Target, the type II toxin-antitoxin system HicB family antitoxin from bacteria: MSSLHLTADLGFKNEKYHVGLSLVEFEEDNVTIIYSPALDLSGYGYTQSEAKQSFWEALHEFFRYTNNKKTLDKVLKELGWDIKGSKKKPKFNPPKDSDLVSINPLYNEIVNNKSYKVSREDVEFAY

Starting minibinder: MLTARVLRRRDLLQVFAYDDDGRVLDQYAFKAGGGVVRLLDAKEQRVPRLSEKEVEAVREAVEAAADEIEDPDDDDFNFTSIEIEVD

Structure prediction before any mutation:
Amino acid sequence: MSSLHLTADLGFKNEKYHVGLSLVEFEEDNVTIIYSPALDLSGYGYTQSEAKQSFWEALHEFFRYTNNKKTLDKVLKELGWDIKGSKKKPKFNPPKDSDLVSINPLYNEIVNNKSYKVSREDVEFAY
Amino acid sequence: MLTARVLRRRDLLQVFAYDDDGRVLDQYAFKAGGGVVRLLDAKEQRVPRLSEKEVEAVREAVEAAADEIEDPDDDDFNFTSIEIEVD
């Protein structure tokens, strides 16, 4: 199982954080899709390389948008993340993969009904 | 009110629909080519966070704006915002 490093550089004055996330890759209508169940985010491309870049842009957009709205922690909690520590130094704990299958219907659909690949990624974001 | 954020890469349109809390309510990729728009998802198995009317409103707004988004991306990679009113 290969691992990819994906980084969203937001240019904020925030601290940087790292989390390990599972990504699933599958195809629909000859388009490669890379999906993060923990973030409910997708990237799309005609090749694996394009889909990875699309996912990186999605990652950057998600963190930029939610940080600008000051809603990242709320959104992650709704996605099943556990956020501990202080407001200045939070610790972000994504949901377990086993829990994601039951709380994320799209992930459930993918793992039960599609041919897919799994990878593990270190995701860096600013908060 | 919904915000659709759209990024074009070649003939693929990557779309995110956000609520006021920044949650990704829905996500699409369309193939833009002479007005052909196509959803790439597993909606039939997914518990939708948007109503059927809201999903259609997002699709129609993105399709209507597709020609304006076709401008070459000069590496600034900025998404284009489209505000969508729902019933």

Nothing was tested at the bench, so all structures and binding effects below are computed predictions.

## Position 76

With binder aspartate 76 mutated to serine, the predicted hold on the target tightened, and this variant became the current lead. Neither side chain made steady contact from this loop. Elsewhere, binder Phe16 and Tyr18 picked up target Glu61. Removing a negative charge near an acidic surface may have helped.

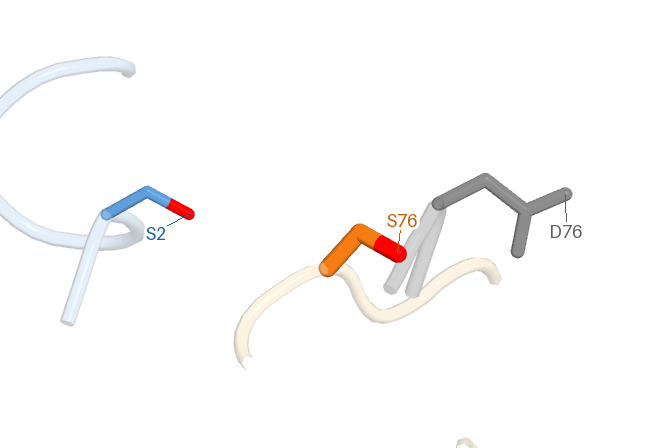
Aspartate 76 to serine beside target Ser2, with the old side chain gray, the new one orange and target residues blue. Only one of the repeated predictions is pictured each time, with dashes for its possible hydrogen bonds; only those that persist from model to model count as bonds in the text.

## Positions 9, 10 and 45

For the variant with arginine 9 to glutamate, arginine 10 to lysine and glutamine 45 to glutamate, the interface was predicted to bind worse, so the current lead stayed. Binder Lys10 preserved the salt bridge to target Glu50. Glu9, however, traded a strand's salt bridge with target Glu57 for a like-charge encounter with Glu50. Binder Glu45 lost touch with target Glu109, and the pose shifted. Repulsion plausibly contributed.

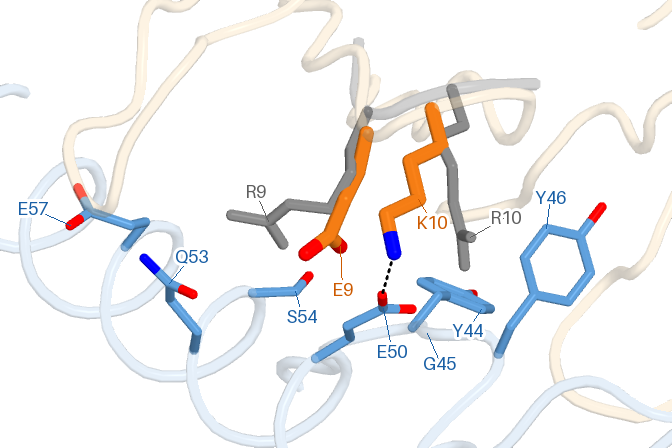
Arginine 9 to glutamate and arginine 10 to lysine, with target Tyr46, Glu50 and Glu57.

## Positions 42 and 79

Per the model, alanine 42 to asparagine plus phenylalanine 79 to arginine probably impaired recognition severely, and both were dropped. In the binder's loops, Ala42 had grazed target Glu28 and Phe79 had rested against target Glu61. The variant could not be placed reliably, so neither mutation could be singled out.

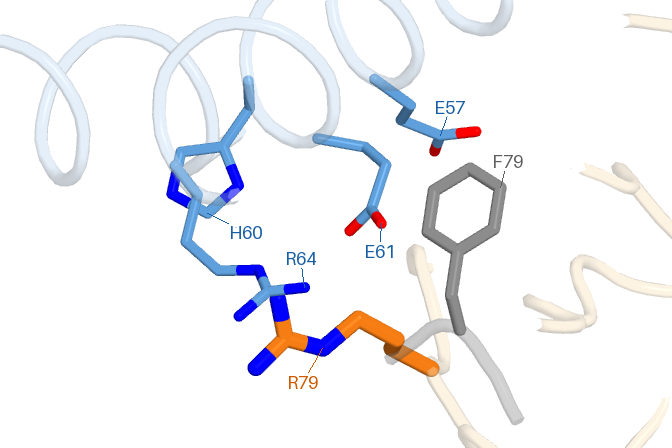
Phenylalanine 79 to arginine, overlaid on the earlier pose near target Glu57, His60, Glu61 and Arg64.

## Positions 38 and 49

The predicted binding call for arginine 38 to glutamate with arginine 49 to glutamine was a gain, and both were carried forward. The binder gave up salt bridges from strand residue Arg38 to target Asp29 and loop residue Arg49 to target Asp40, while its Leu25 gained contact with target Phe62. The contacts do not readily explain the improvement, although exposed salt bridges often contribute little because water competes for both partners.

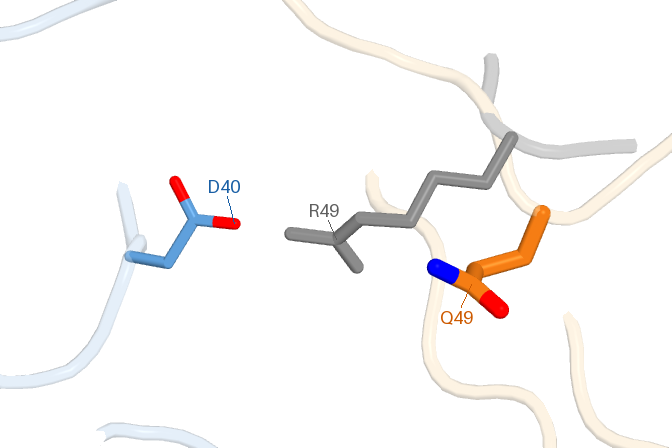
Arginine 49 to glutamine, with target Asp40.

## Positions 11 and 16

With aspartate 11 to glutamate and phenylalanine 16 to tryptophan, the modelled hold loosened sharply, and neither was kept. Binder Glu11 retained the loop's hydrogen bond and packing with target Tyr46. On the second strand, Phe16 had fitted against target Leu41, Ala58 and Glu61, whereas Trp16 reached only Ala58. A poor fit for the larger ring seemed the likelier cause, though it was not tested alone.

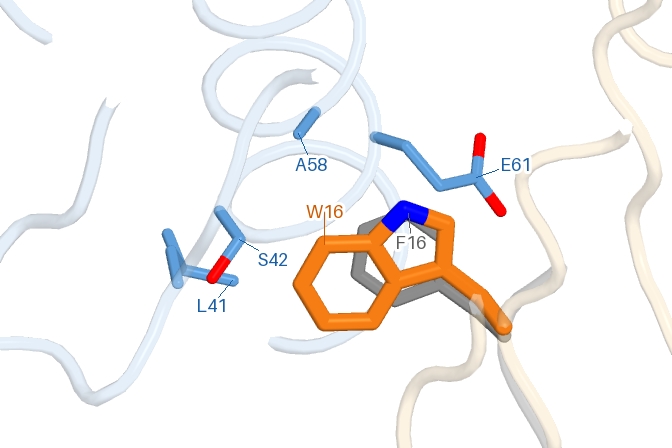
Phenylalanine 16 to tryptophan, among target Leu41, Ser42, Ala58 and Glu61.

## Position 41

The aspartate 41 to leucine variant was predicted to bind far worse and was discarded. Binder Asp41 had no steady target contact, yet replacing it left no dependable pose. Aspartate often stabilizes turns by hydrogen bonding to nearby backbone, which leucine's side chain cannot do, so the loop's shape may have suffered.

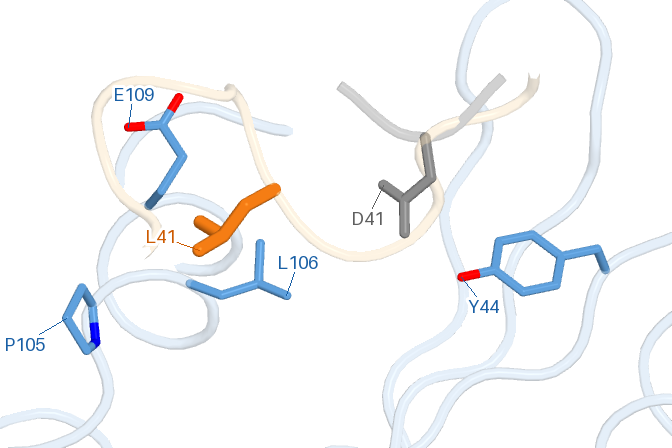
Aspartate 41 to leucine, overlaid on the earlier pose near target Tyr44, Pro105, Leu106 and Glu109.

## Position 14

Per the model, glutamine 14 to methionine probably enhanced recognition, and it joined the current lead. On the binder's second strand, Gln14 had hydrogen bonded to the side chain and backbone of target Ser54. Met14 instead lay against target Tyr44, Glu57 and Ala58. A flexible, nonpolar side chain apparently suited this space between the target's strand and helix, where it could pack without the cost of stripping water from an amide.

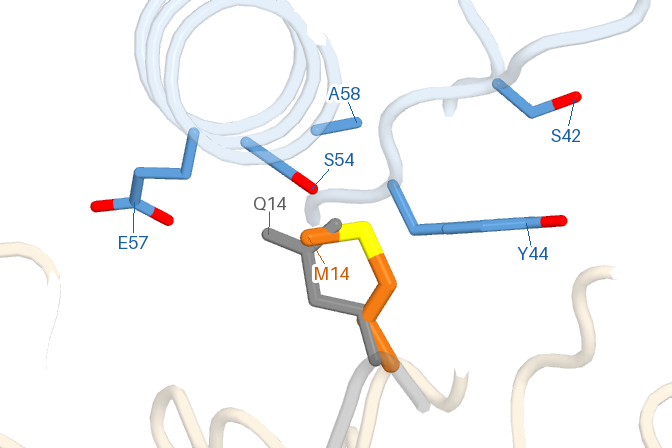
Glutamine 14 to methionine, with target Tyr44, Ser54, Glu57 and Ala58.

## Positions 31, 46 and 77

For lysine 31 to histidine, arginine 46 to asparagine and phenylalanine 77 to tyrosine, the predicted call was essentially no change, so the current lead stood. Binder His31 stayed at the fringe, near target Tyr46. Asn46 lost the salt bridge to target Asp40 but still touched Leu106. Tyr77 lay against target Glu57 and His60 as phenylalanine had, suggesting that the shared ring did the work in this loop.

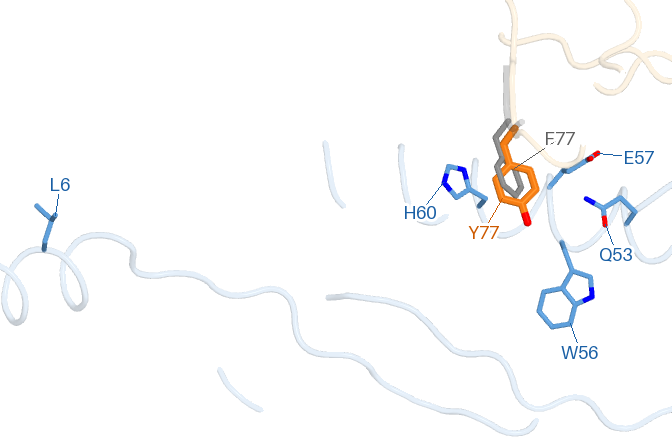
Phenylalanine 77 to tyrosine, with target Gln53, Trp56, Glu57 and His60.

## Positions 26 and 28

With aspartate 26 to arginine and tyrosine 28 to arginine, the predicted hold weakened drastically, and the pair was rejected. Both sat on the binder's third strand, where Asp26 made no steady contact and Tyr28 only brushed target Tyr44. No reliable pose emerged. With so little direct contact to lose, a disturbance within the binder was a reasonable guess.

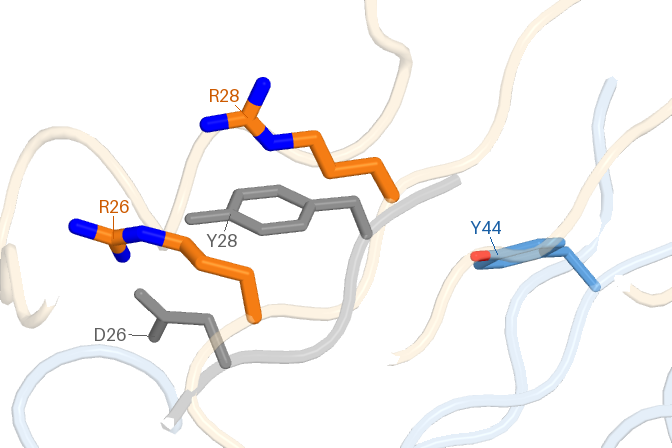
Aspartate 26 and tyrosine 28 each changed to arginine, with target Tyr44.

## Position 75

The aspartate 75 to phenylalanine variant was predicted to bind about the same and was not adopted. Binder Asp75 had just reached target Gln53, while Phe75 spread from its loop across Gln53, Trp56 and Glu57. Meanwhile, binder Arg23 lost its salt bridge to target Glu78, and Val24 left target Phe62. Those losses may have offset the new aromatic packing.

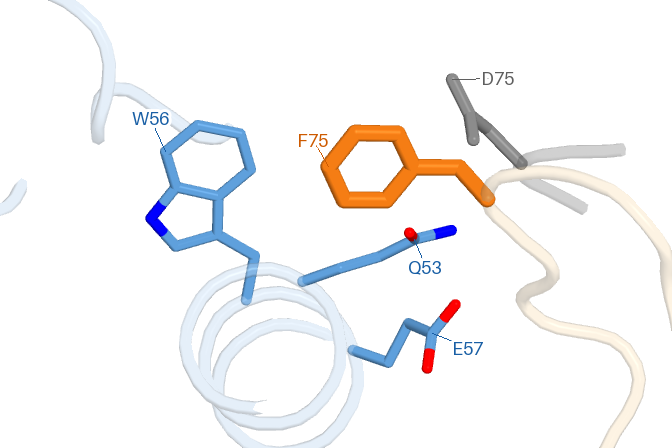
Aspartate 75 to phenylalanine, against target Gln53, Trp56 and Glu57.

## Positions 9, 27 and 45

Per the model, arginine 9 to phenylalanine, glutamine 27 to glutamate and glutamine 45 to tyrosine probably impaired recognition badly, and none was retained. Binder Glu27 and Tyr45 both made new hydrogen bonds to target Ser42 and Tyr44, and Tyr45 added packing with Phe26 and Ile33. But binder Phe9 gave up the salt bridge to target Glu57, and Met14 came away from Glu57 and Ala58. The added contacts apparently did not compensate for this disruption along the target's helix.

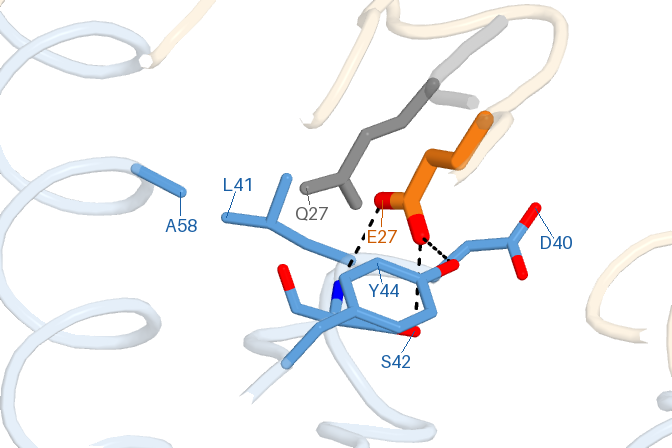
Glutamine 27 to glutamate, with target Leu41, Ser42 and Tyr44.

## Positions 24, 27 and 31

The predicted call for valine 24 to alanine, glutamine 27 to threonine and lysine 31 to glutamate was a large loss, leaving the current lead in place. All lay on the binder's third strand. Ala24 no longer reached target Phe62, and Thr27 lost the hydrogen bond to the backbone of target Ser42. Glu31 bonded to target Tyr46, but binder Asp11 stopped doing so. The shorter side chains at 24 and 27 may have left gaps.

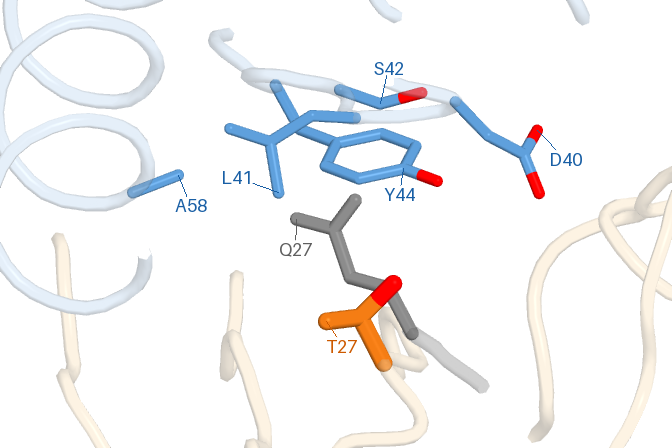
Glutamine 27 to threonine, with target Asp40, Leu41, Ser42 and Tyr44.

## Positions 26, 28 and 30

With aspartate 26 to arginine, tyrosine 28 to arginine and phenylalanine 30 to tyrosine, the computed hold loosened greatly, and the variant was set aside. Binder Phe30, also on the third strand, had no steady target contact. As with the arginine pair alone, there was no trustworthy pose, so the added hydroxyl offered no rescue.

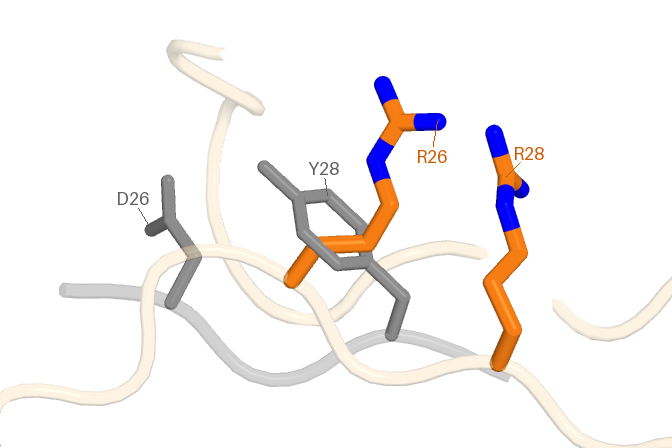
Aspartate 26 and tyrosine 28 each changed to arginine, with no target residue close enough to draw.

## Positions 23, 26 and 43

For arginine 23 to proline, aspartate 26 to arginine and lysine 43 to proline, the interface was predicted to bind no differently, and the current lead remained. In the binder's loops, Pro23 exchanged a salt bridge with target Glu78 for packing on Thr71, and Pro43 exchanged a hydrogen bond with target Tyr44 for packing on Leu106. Binder Arg26 made no steady contact. Its tolerance here pointed to the Tyr28 mutation, alone or paired with Arg26, as the earlier problem.

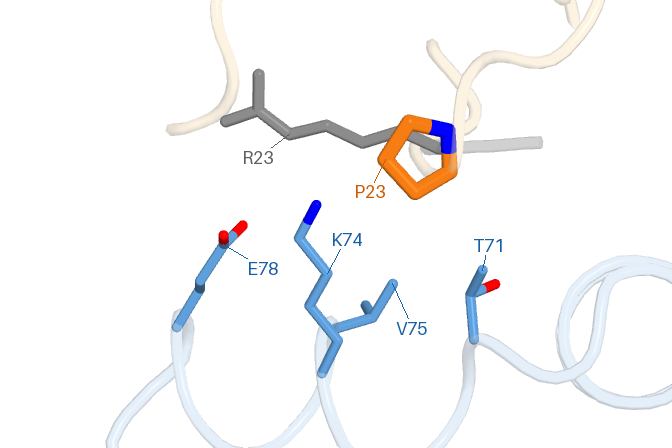
Arginine 23 to proline, with target Thr71, Lys74, Val75 and Glu78.

## Positions 9 and 31

Per the model, arginine 9 to glycine with lysine 31 to serine probably harmed recognition greatly, and both were dropped. Binder Ser31 hydrogen bonded to target Tyr46, but Gly9 had no side chain to pair with target Glu57. The pose moved, and binder Arg10 and Asp11 lost their bonds to target Glu50 and Tyr46. Glycine's flexibility may also have destabilized the first strand.

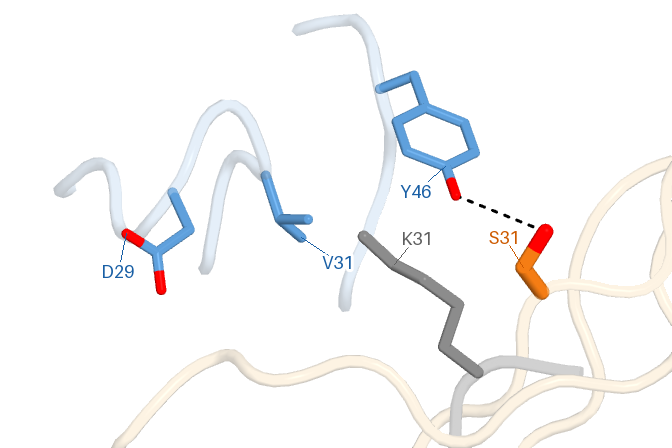
Lysine 31 to serine, with target Asp29, Val31 and Tyr46.

## Positions 43, 44 and 75

The predicted call for lysine 43 to proline, glutamate 44 to glutamine and aspartate 75 to phenylalanine was a gain, making this variant the current lead. Binder Pro43 nestled against target Leu106 and Lys114, and Phe75 again covered target Gln53, Trp56 and Glu57. Binder Gln44 lightly touched target Ser42, Tyr44 and Leu106, where glutamate had made no steady contact. Phe75 alone and Pro43 in other company had been neutral, so the benefit could have come from Gln44 or from the combination.

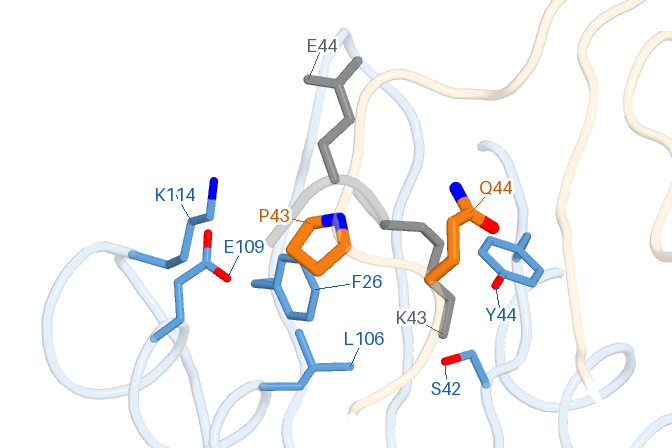
Lysine 43 to proline and glutamate 44 to glutamine, with target Ser42, Tyr44, Leu106 and Lys114.

## Position 31

With lysine 31 to arginine, the predicted hold was effectively unchanged, and lysine was kept. Binder Lys31 had only skimmed the target, while Arg31 hydrogen bonded to target Tyr46 and the backbone of Asp29. Binder Leu25 and Leu40 lost packing on target Tyr65 and Tyr44, respectively, perhaps cancelling any benefit.

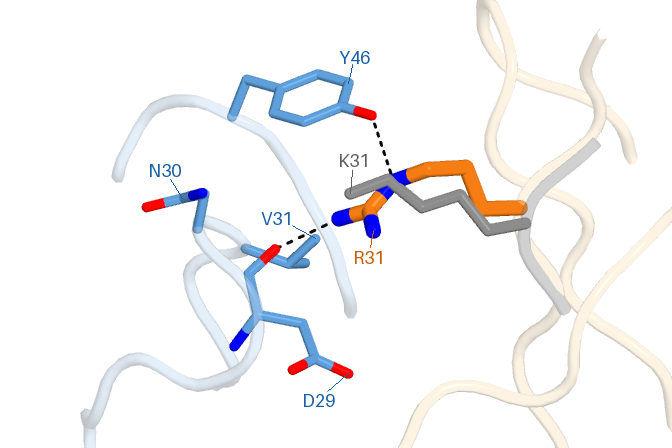
Lysine 31 to arginine, with target Asp29, Asn30, Val31 and Tyr46.

## What the target wants

The best design carried Met14, Glu38, Pro43, Gln44, Gln49, Phe75 and Ser76, and was predicted to bind far better than the start, with a confidently modelled interface.

Final sequence: MLTARVLRRRDLLMVFAYDDDGRVLDQYAFKAGGGVVELLDAPQQRVPQLSEKEVEAVREAVEAAADEIEDPDDFSFNFTSIEIEVD

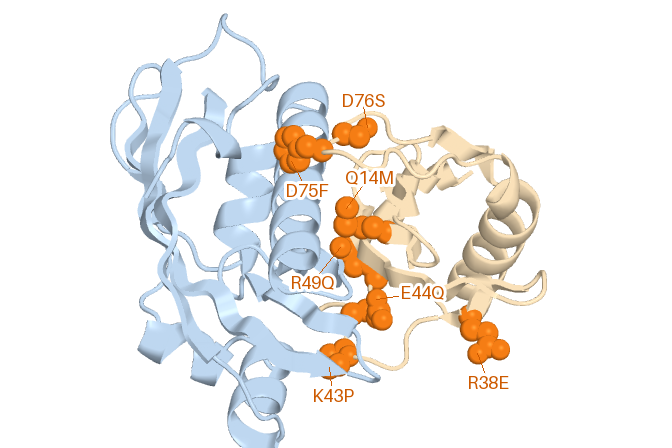
The final complex, with the target pale blue, the binder pale orange and the side chains that differ from the start as orange spheres.

The predictions favor a nonpolar center: binder Met14 against target Tyr44 and Ala58, Phe16 against Leu41 and Ala58, and Leu12 against Val31, Tyr44 and Tyr46. Binder Tyr18 and Leu25 extended this surface to target Tyr65, while Gln27 bonded to the backbone of target Ser42.

Along the target's acidic helix, they favor arginines at binder positions 5, 9 and 10, paired with Glu61, Glu57 and Glu50, plus aromatic rings at 75, 77 and 79. They also favor serine over aspartate at 76, and Pro43 with Gln44 near target Leu106 when combined with Phe75.

The predictions argue against leucine at binder position 41. Replacing Arg9, Gln27 or Tyr28, or enlarging Phe16, also looked risky, though those mutations always came with others. Extra hydrogen bonds at position 31 brought no predicted gain, so preserving the central packing appeared more useful than adding contacts at the rim.